Biochemist: The target is a cyanobacterial cell wall hydrolase autolysin, and the site mixes exposed strand backbone and polar side chains with aromatic and aliphatic patches. How does a nanobody satisfy both kinds of surface?

The target sequence is: MRRRGKQWGGFILTLMAVLMLASPAQAQRTRVIQAPAPYNACNLRSAGGIQYRVVGTFRNGVAVTLLGESGRGWYRVQVGEEIGWMARQCLGL

The starting nanobody is: QVQLVESGGGLVQAGGSLRLSCTASGYPYTPDYLAWYRQAPGKERELVAAISIGGSTKYADSVKGRFTISRDNTKNTVSLQMDSLKPEDTAVYYCNALWILYSSDFALNFWGQGTQVTVSS

Structure prediction before any mutation:
Amino acid sequence: MRRRGKQWGGFILTLMAVLMLASPAQAQRTRVIQAPAPYNACNLRSAGGIQYRVVGTFRNGVAVTLLGESGRGWYRVQVGEEIGWMARQCLGL
Amino acid sequence: QVQLVESGGGLVQAGGSLRLSCTASGYPYTPDYLAWYRQAPGKERELVAAISIGGSTKYADSVKGRFTISRDNTKNTVSLQMDSLKPEDTAVYYCNALWILYSSDFALNFWGQGTQVTVSS
Repeated sequence: MRRRGKQWGGFILTLMAVLMLASPAQAQRTRVIQAPAPYNACNLRSAGGIQYRVVGTFRNGVAVTLLGESGRGWYRVQVGEEIGWMARQCLGL
Repeated sequence: QVQLVESGGGLVQAGGSLRLSCTASGYPYTPDYLAWYRQAPGKERELVAAISIGGSTKYADSVKGRFTISRDNTKNTVSLQMDSLKPEDTAVYYCNALWILYSSDFALNFWGQGTQVTVSS
């Protein structure tokens, strides 16, 4: 029997569900990439600033999860499997 | 306005060859990446091959050794030489161009309209 298919009940699932649904779900906002015309995609960077390496590039409409860290107009986000920093202008913020 | 125009698709017998071509126009800079994707009926679009401005390549495992991607940066053209074609290579093939614009928050990512490749058994 694989553990992956087993329903986890009990204290750990209840505690994590409460913390995740109450705190991280409200702190994690879903945004969509919205570069202004004539652009249609945005750069994801290794840190908050245009001087930092581009780690990915994603088209308008792609979903972005805000991870809660931000500063100087940059937000730590997850896009697909990538984690990095994106400018507020890409997120409508 | 950026345009990507694919050509070279068609019907070919299994074991045969086709060469796809795509030209990117409407932007003054050479794309950082050019790529071919494909989508078979009922399947999701998948990467076939990509090539960077410097000539570095990546291939899907299913096409390694049979397909060759190349680019001409003076013409902003990407080509896909497809040899030893199989019926499972049947799909619409899409050209993709990416301008990362390293000094910008923003980028450009455009797709062609697609060209049908049909490999008969």

Numbering runs sequentially along each chain, without an antibody scheme.

Structural biologist: Its CDR3 loop lies along the target's residues 39 to 45. These structures and binding effects are all computed, so experiments could disagree. Mutations are always in the binder, and each variant is compared with the parent, the best design so far.

Biochemist: A107 rests on the target's A41 and forms backbone hydrogen bonds with its N40 and A41. Is A107L predicted to bind more or less avidly?

Structural biologist: About equally, so the parent stays. Leucine also reaches the target's C42, N43 and T57, but the pose shifts and the binder's L98 and I100 lose their contacts. Gains and losses may cancel.

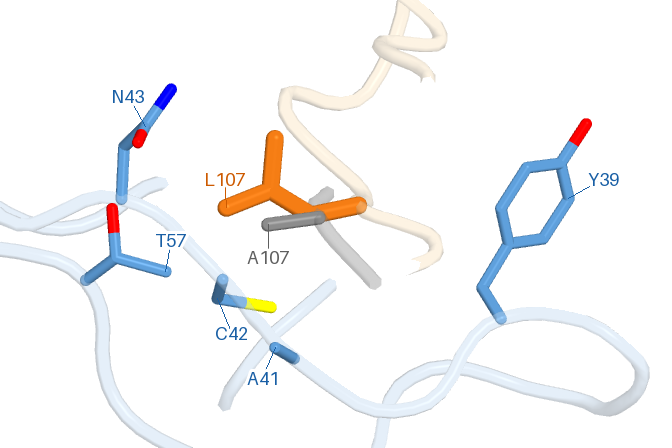
A107L beside the target's A41, C42, N43 and T57, with the old side chain gray, the new one orange and target residues blue. These views use one predicted model apiece and draw its polar contacts as dashes; the description keeps to bonds found in a majority of the models.

Biochemist: L108 lies against the target's Y39. What is the predicted outcome of L108E?

Structural biologist: A large reduction, with no reliable pose. A carboxylate is probably a poor substitute for hydrocarbon against that ring.

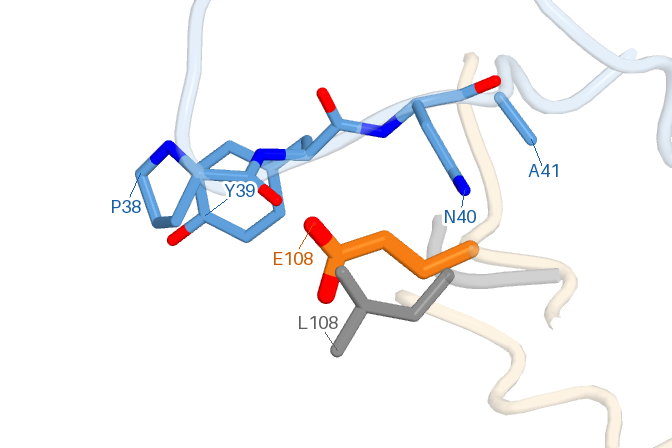
L108E, laid onto the parent's pose, near the target's P38, Y39 and N40.

Biochemist: D105 pairs its backbone with the target's N43 and touches A87, while A107 sits on the target's A41. Does D105E/A107R hurt predicted binding?

Structural biologist: Yes, badly. The model cannot place the binder with confidence. Two long, charged side chains may be hard to accommodate here, though either could be responsible.

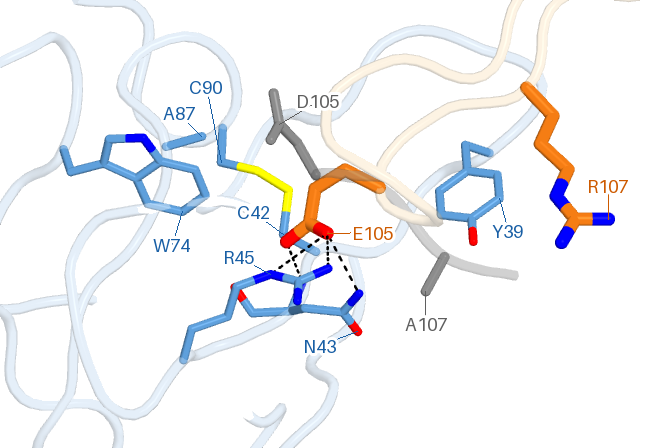
D105E/A107R with the target's C42, N43, R45 and W74.

Biochemist: Y33, in CDR1, has no steady target contact, and D105 still meets the target's N43 and A87. Does binding get worse or better with Y33E/D105L?

Structural biologist: Better, the model predicts, and this becomes the parent. E33 stays off the target, while L105 nestles against its W74, A87 and Q89. Leucine plausibly suits that largely nonpolar patch better than aspartate, but the two mutations are not separated.

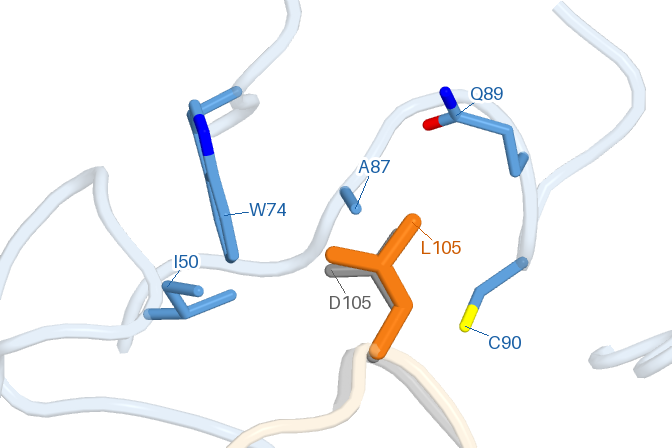
D105L beside the target's W74, A87 and Q89.

Biochemist: Y102 contacts the target's R45 and V54, S103 grazes its I50, and N109 meets its N40 and R59. F106 sits among the target's A35, P36, Y39, C42, Q89 and C90. Is Y102W/S103V/F106W/N109F a tighter or looser binder?

Structural biologist: Far looser in the prediction, and no convincing pose emerges. Tryptophan might overfill the pocket around 106, but four simultaneous mutations obscure the cause.

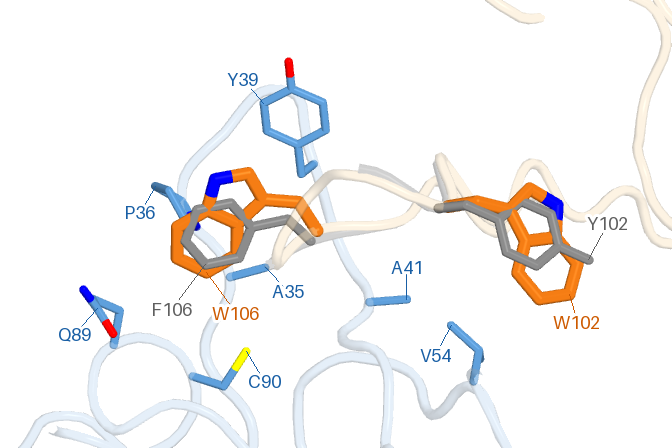
F106W and Y102W with the target's P36, Y39, V54 and C90.

Biochemist: A107 still lies along the target's N40 and A41. Does A107G hurt or help?

Structural biologist: It is predicted to help and is carried forward. Glycine keeps only the backbone bond to the target's A41. The binder's L101, L105 and F106 gain backbone hydrogen bonds to the target's N43, while I100 loses one. Glycine's flexibility may let the loop settle better along the strand.

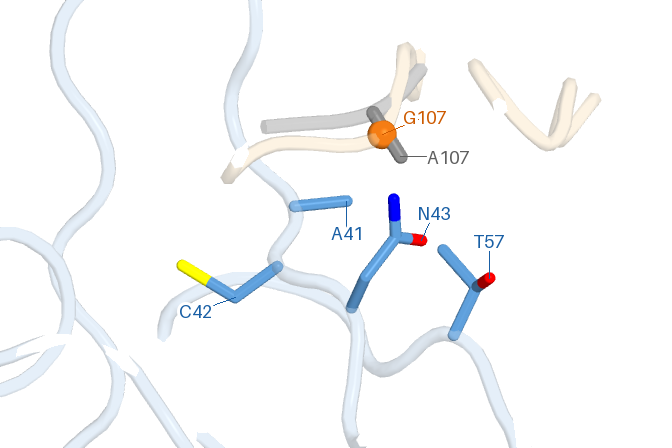
A107G beside the target's A41, C42 and N43.

Biochemist: I100 brushes the target's N43, V54 and T57. Y102 rests on that V54 and hydrogen-bonds to the target's R45 through its backbone. Is I100E/Y102E more or less avid?

Structural biologist: Less avid, by prediction. E100 contacts the target's N43 and V54, but E102 leaves V54 and forms no salt bridge with R45. The binder's F106 and N109 also each lose a hydrogen bond. The charges may cost more to desolvate than they repay.

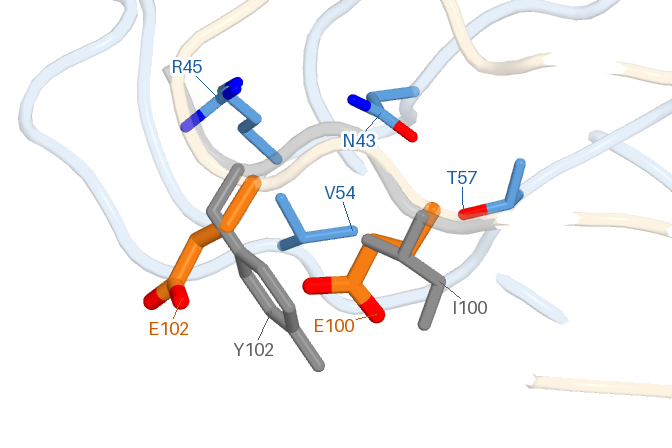
Y102E and I100E near the target's N43, R45 and V54.

Biochemist: L98 touches the target's T57, I100 is barely engaged, L101 meets its Y39 and N43, and N109 its Y39, N40 and R59. What comes of L98G/I100L/L101V/N109G?

Structural biologist: A steep drop in predicted binding, without a trustworthy pose. Trimming three contacting side chains probably removes packing and loosens the loop.

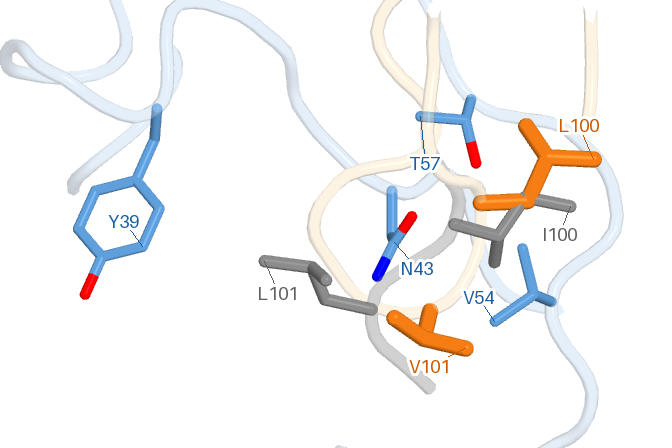
L101V and I100L, laid onto the parent's pose, near the target's Y39, N43 and V54.

Biochemist: N109 hydrogen-bonds to the target's Y39 and N40 and leans on its N40 and R59. Does N109F alone hurt?

Structural biologist: Yes, predicted binding falls sharply. Phenylalanine keeps the target's R59 and the bond to N40 but loses the backbone pairing with Y39. The pose shifts, and F106 loses its bond to the target's N43. In this parent, the ring seems to disturb how the loop sits.

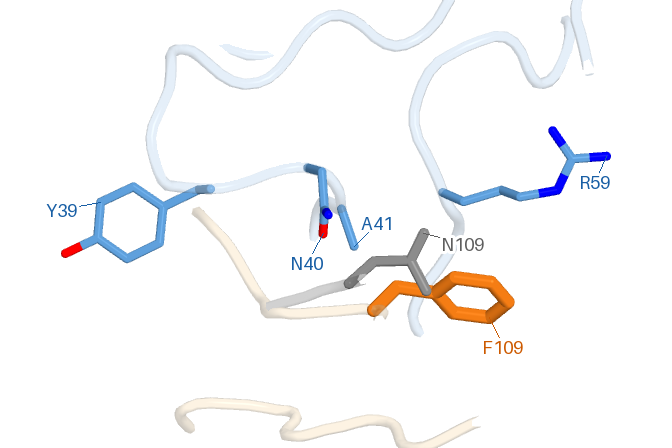
N109F beside the target's Y39, N40 and R59.

Biochemist: E33 has no lasting target contact, and N109 has those just described. Is E33Y/N109Q worse or better?

Structural biologist: Much worse, most likely. Y33 stays clear of the target. Q109 hydrogen-bonds to the target's N40 and R59, but the pose shifts, and the same bonds to Y39 and N43 disappear. Keeping an amide is apparently not enough, although the reversal at 33 may contribute.

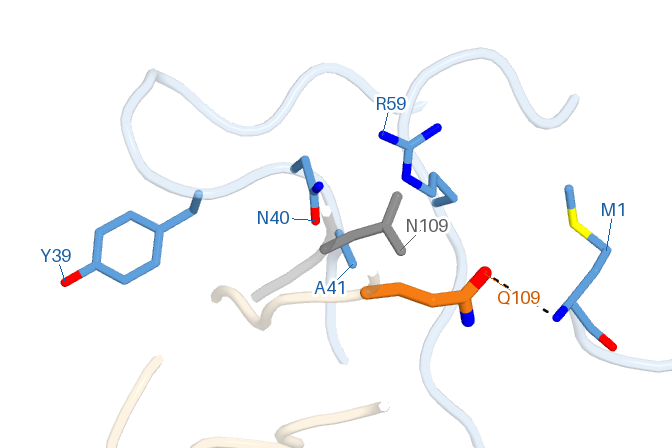
N109Q near the target's Y39, N40 and R59.

Biochemist: E33 and N96 make no steady target contact, L108 rests on the target's Y39, and F110 skims its P38. Is E33L/N96Q/L108M/F110Y tighter or looser?

Structural biologist: Much looser, as modelled. L33 and Q96 remain unengaged, M108 keeps the target's Y39, and Y110 reaches its N40. Again the pose moves, costing N109 and F106 their backbone bonds to the target's Y39 and N43. That may explain the loss, but no single mutation can be blamed.

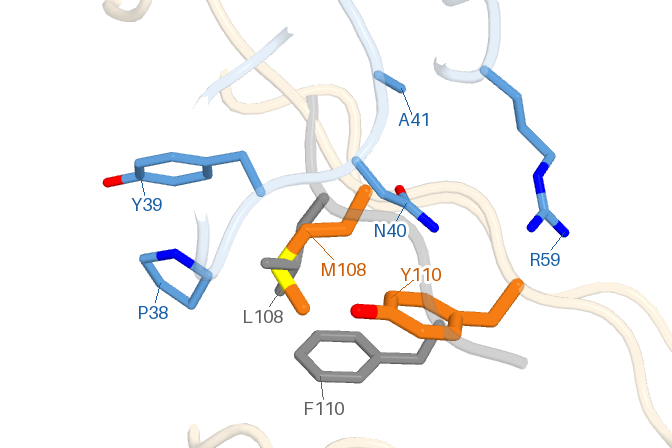
L108M and F110Y with the target's P38, Y39 and N40.

Biochemist: L105 lies against the target's W74, A87 and Q89, and N109 against its N40 and R59. Does L105D/N109D hurt or help?

Structural biologist: It hurts predicted binding severely. D105 gives up the target's W74 and Q89. D109 touches the target's R59 without a salt bridge and loses the pairing with Y39 as the pose shifts. This fits a nonpolar preference at 105 without isolating it.

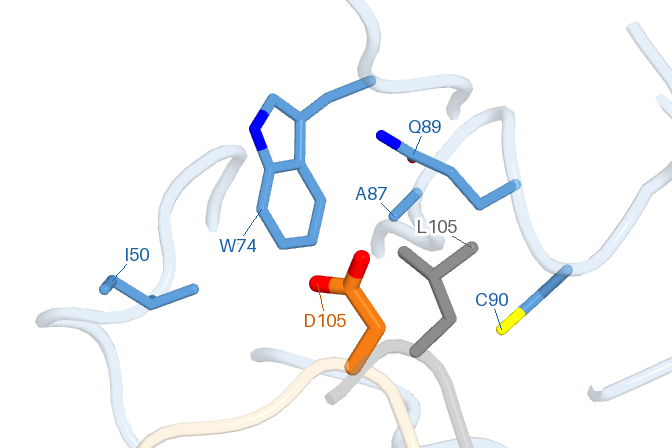
L105D, with the parent laid onto the new pose, near the target's W74, A87 and Q89.

Biochemist: L101 touches the target's Y39 and hydrogen-bonds to its N43, while S103 only grazes its R45 and I50. Is L101T/S103M more or less avid?

Structural biologist: Far less avid in the model. T101 keeps the backbone bond but no longer reaches the target's Y39, and M103 adds nothing substantial. Lost packing on that ring is a plausible cause.

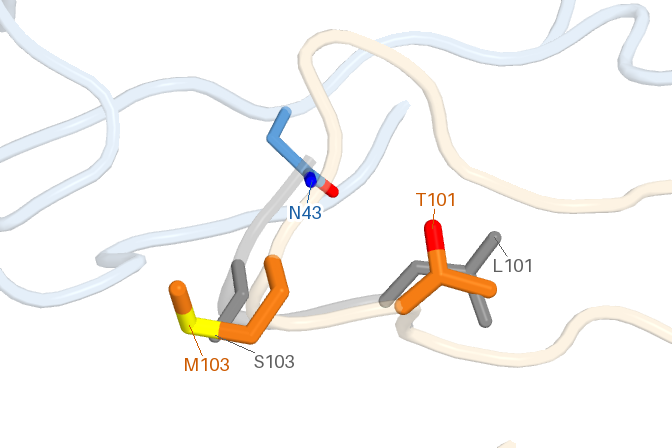
L101T/S103M, with the parent laid onto the new pose, beside the target's N43.

Biochemist: The binder's own A35 has no steady contact with the target. What is the outcome of A35V?

Structural biologist: No meaningful shift is predicted, so the parent stays. Valine makes no steady contact either, which probably explains the indifference.

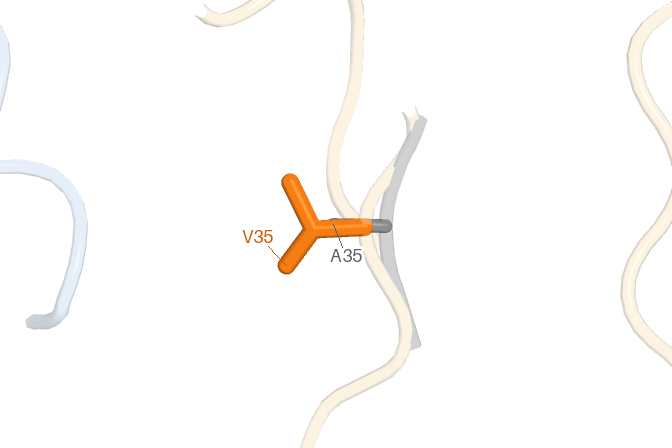
A35V, with the parent laid onto the new pose and no target residue close enough to draw.

Biochemist: Y29 is off the interface, Y102 meets the target's R45 and V54, F106 fills the pocket by its P36 and C90, and N109 meets its Y39, N40 and R59. Does Y29R/Y102R/F106Y/N109F hurt?

Structural biologist: No, it helps predicted binding and becomes the parent. R29 makes no steady contact, and R102 keeps the old tyrosine's contacts. Y106 holds the pocket and its bond to the target's N43, losing only Q89. F109 now preserves the pairing with the target's Y39 that it loses when introduced alone, so its effect seems to depend on the other mutations. The contacts do not explain the gain.

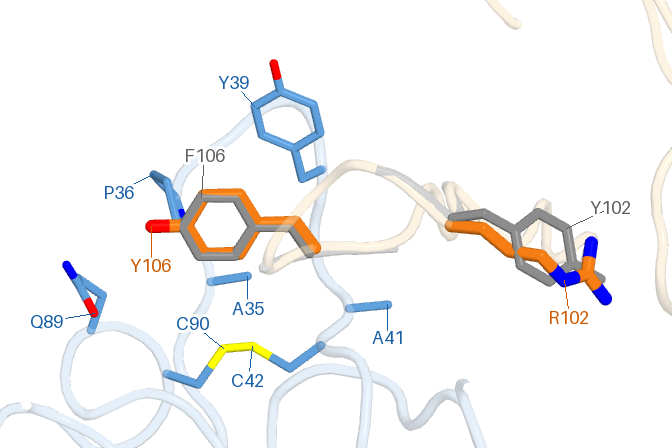
F106Y and Y102R with the target's A35, P36, Y39, C42 and C90.

Biochemist: L101 touches the target's Y39, Y106 occupies the pocket, F109 leans on its N40 and R59, and F110 brushes its P38 and N40. Is L101F/Y106N/F109E/F110L worse or better?

Structural biologist: Far worse, most likely. F101 keeps its contacts, but N106 abandons most of the pocket despite a new hydrogen bond to the target's A41. E109 retains only the bond to the target's N40. L110 disengages, and the binder's L108 and W111 lose their packing. Removing three aromatic rings probably costs too much buried surface.

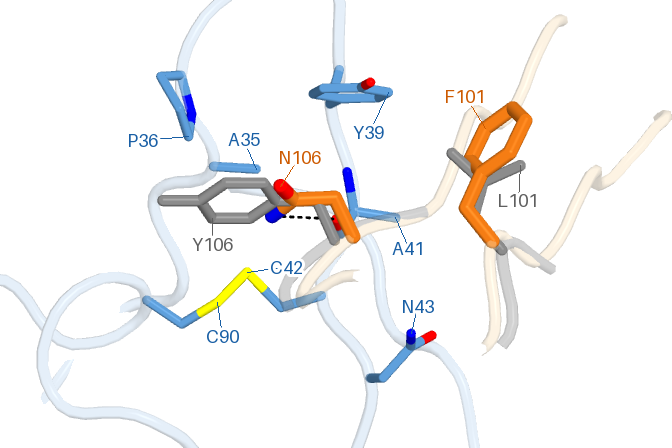
Y106N and L101F near the target's P36, Y39, A41 and N43.

Biochemist: Which design comes out best overall?

Structural biologist: The one carrying Y29R/Y33E/Y102R/D105L/F106Y/A107G/N109F. It has a confidently modelled interface and is predicted to bind far better than the start.

Its sequence is: QVQLVESGGGLVQAGGSLRLSCTASGYPRTPDELAWYRQAPGKERELVAAISIGGSTKYADSVKGRFTISRDNTKNTVSLQMDSLKPEDTAVYYCNALWILRSSLYGLFFWGQGTQVTVSS

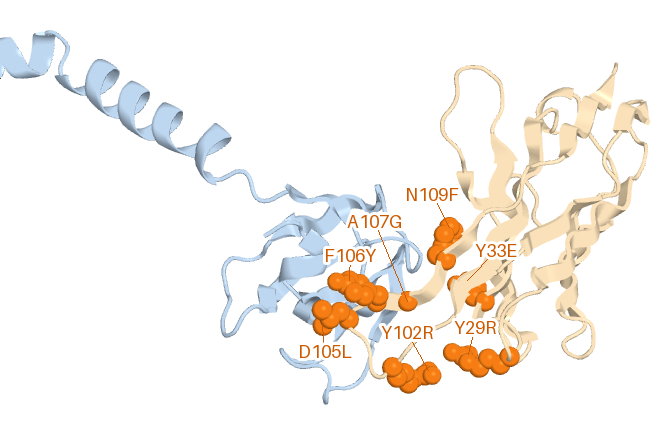
The final complex, with the target pale blue, the binder pale orange and side chains that differ from the start as orange spheres.

Biochemist: So what does this target want from a binder?

Structural biologist: The predictions favor a CDR3 whose backbone hydrogen-bonds to the target's Y39, A41, N43 and R45, helped by glycine at binder position 107. They favor phenylalanine or tyrosine at 106 for the pocket by the target's P36, C42 and C90, leucine at 105 against its W74, and leucines at 101 and 108 against its Y39. Tyrosine or arginine at 102 covers the target's V54, while L98 and W111 rest on its T57 and R59. Position 109 takes asparagine, or phenylalanine in the right company, where the backbone pairing with the target's Y39 survives.

They disfavor acidic side chains in this loop, especially at 108, and combinations that shrink its contacting side chains or pull its backbone off the target. Most of these preferences come from grouped mutations, so the evidence is clearest for glycine at 107 and against glutamate at 108.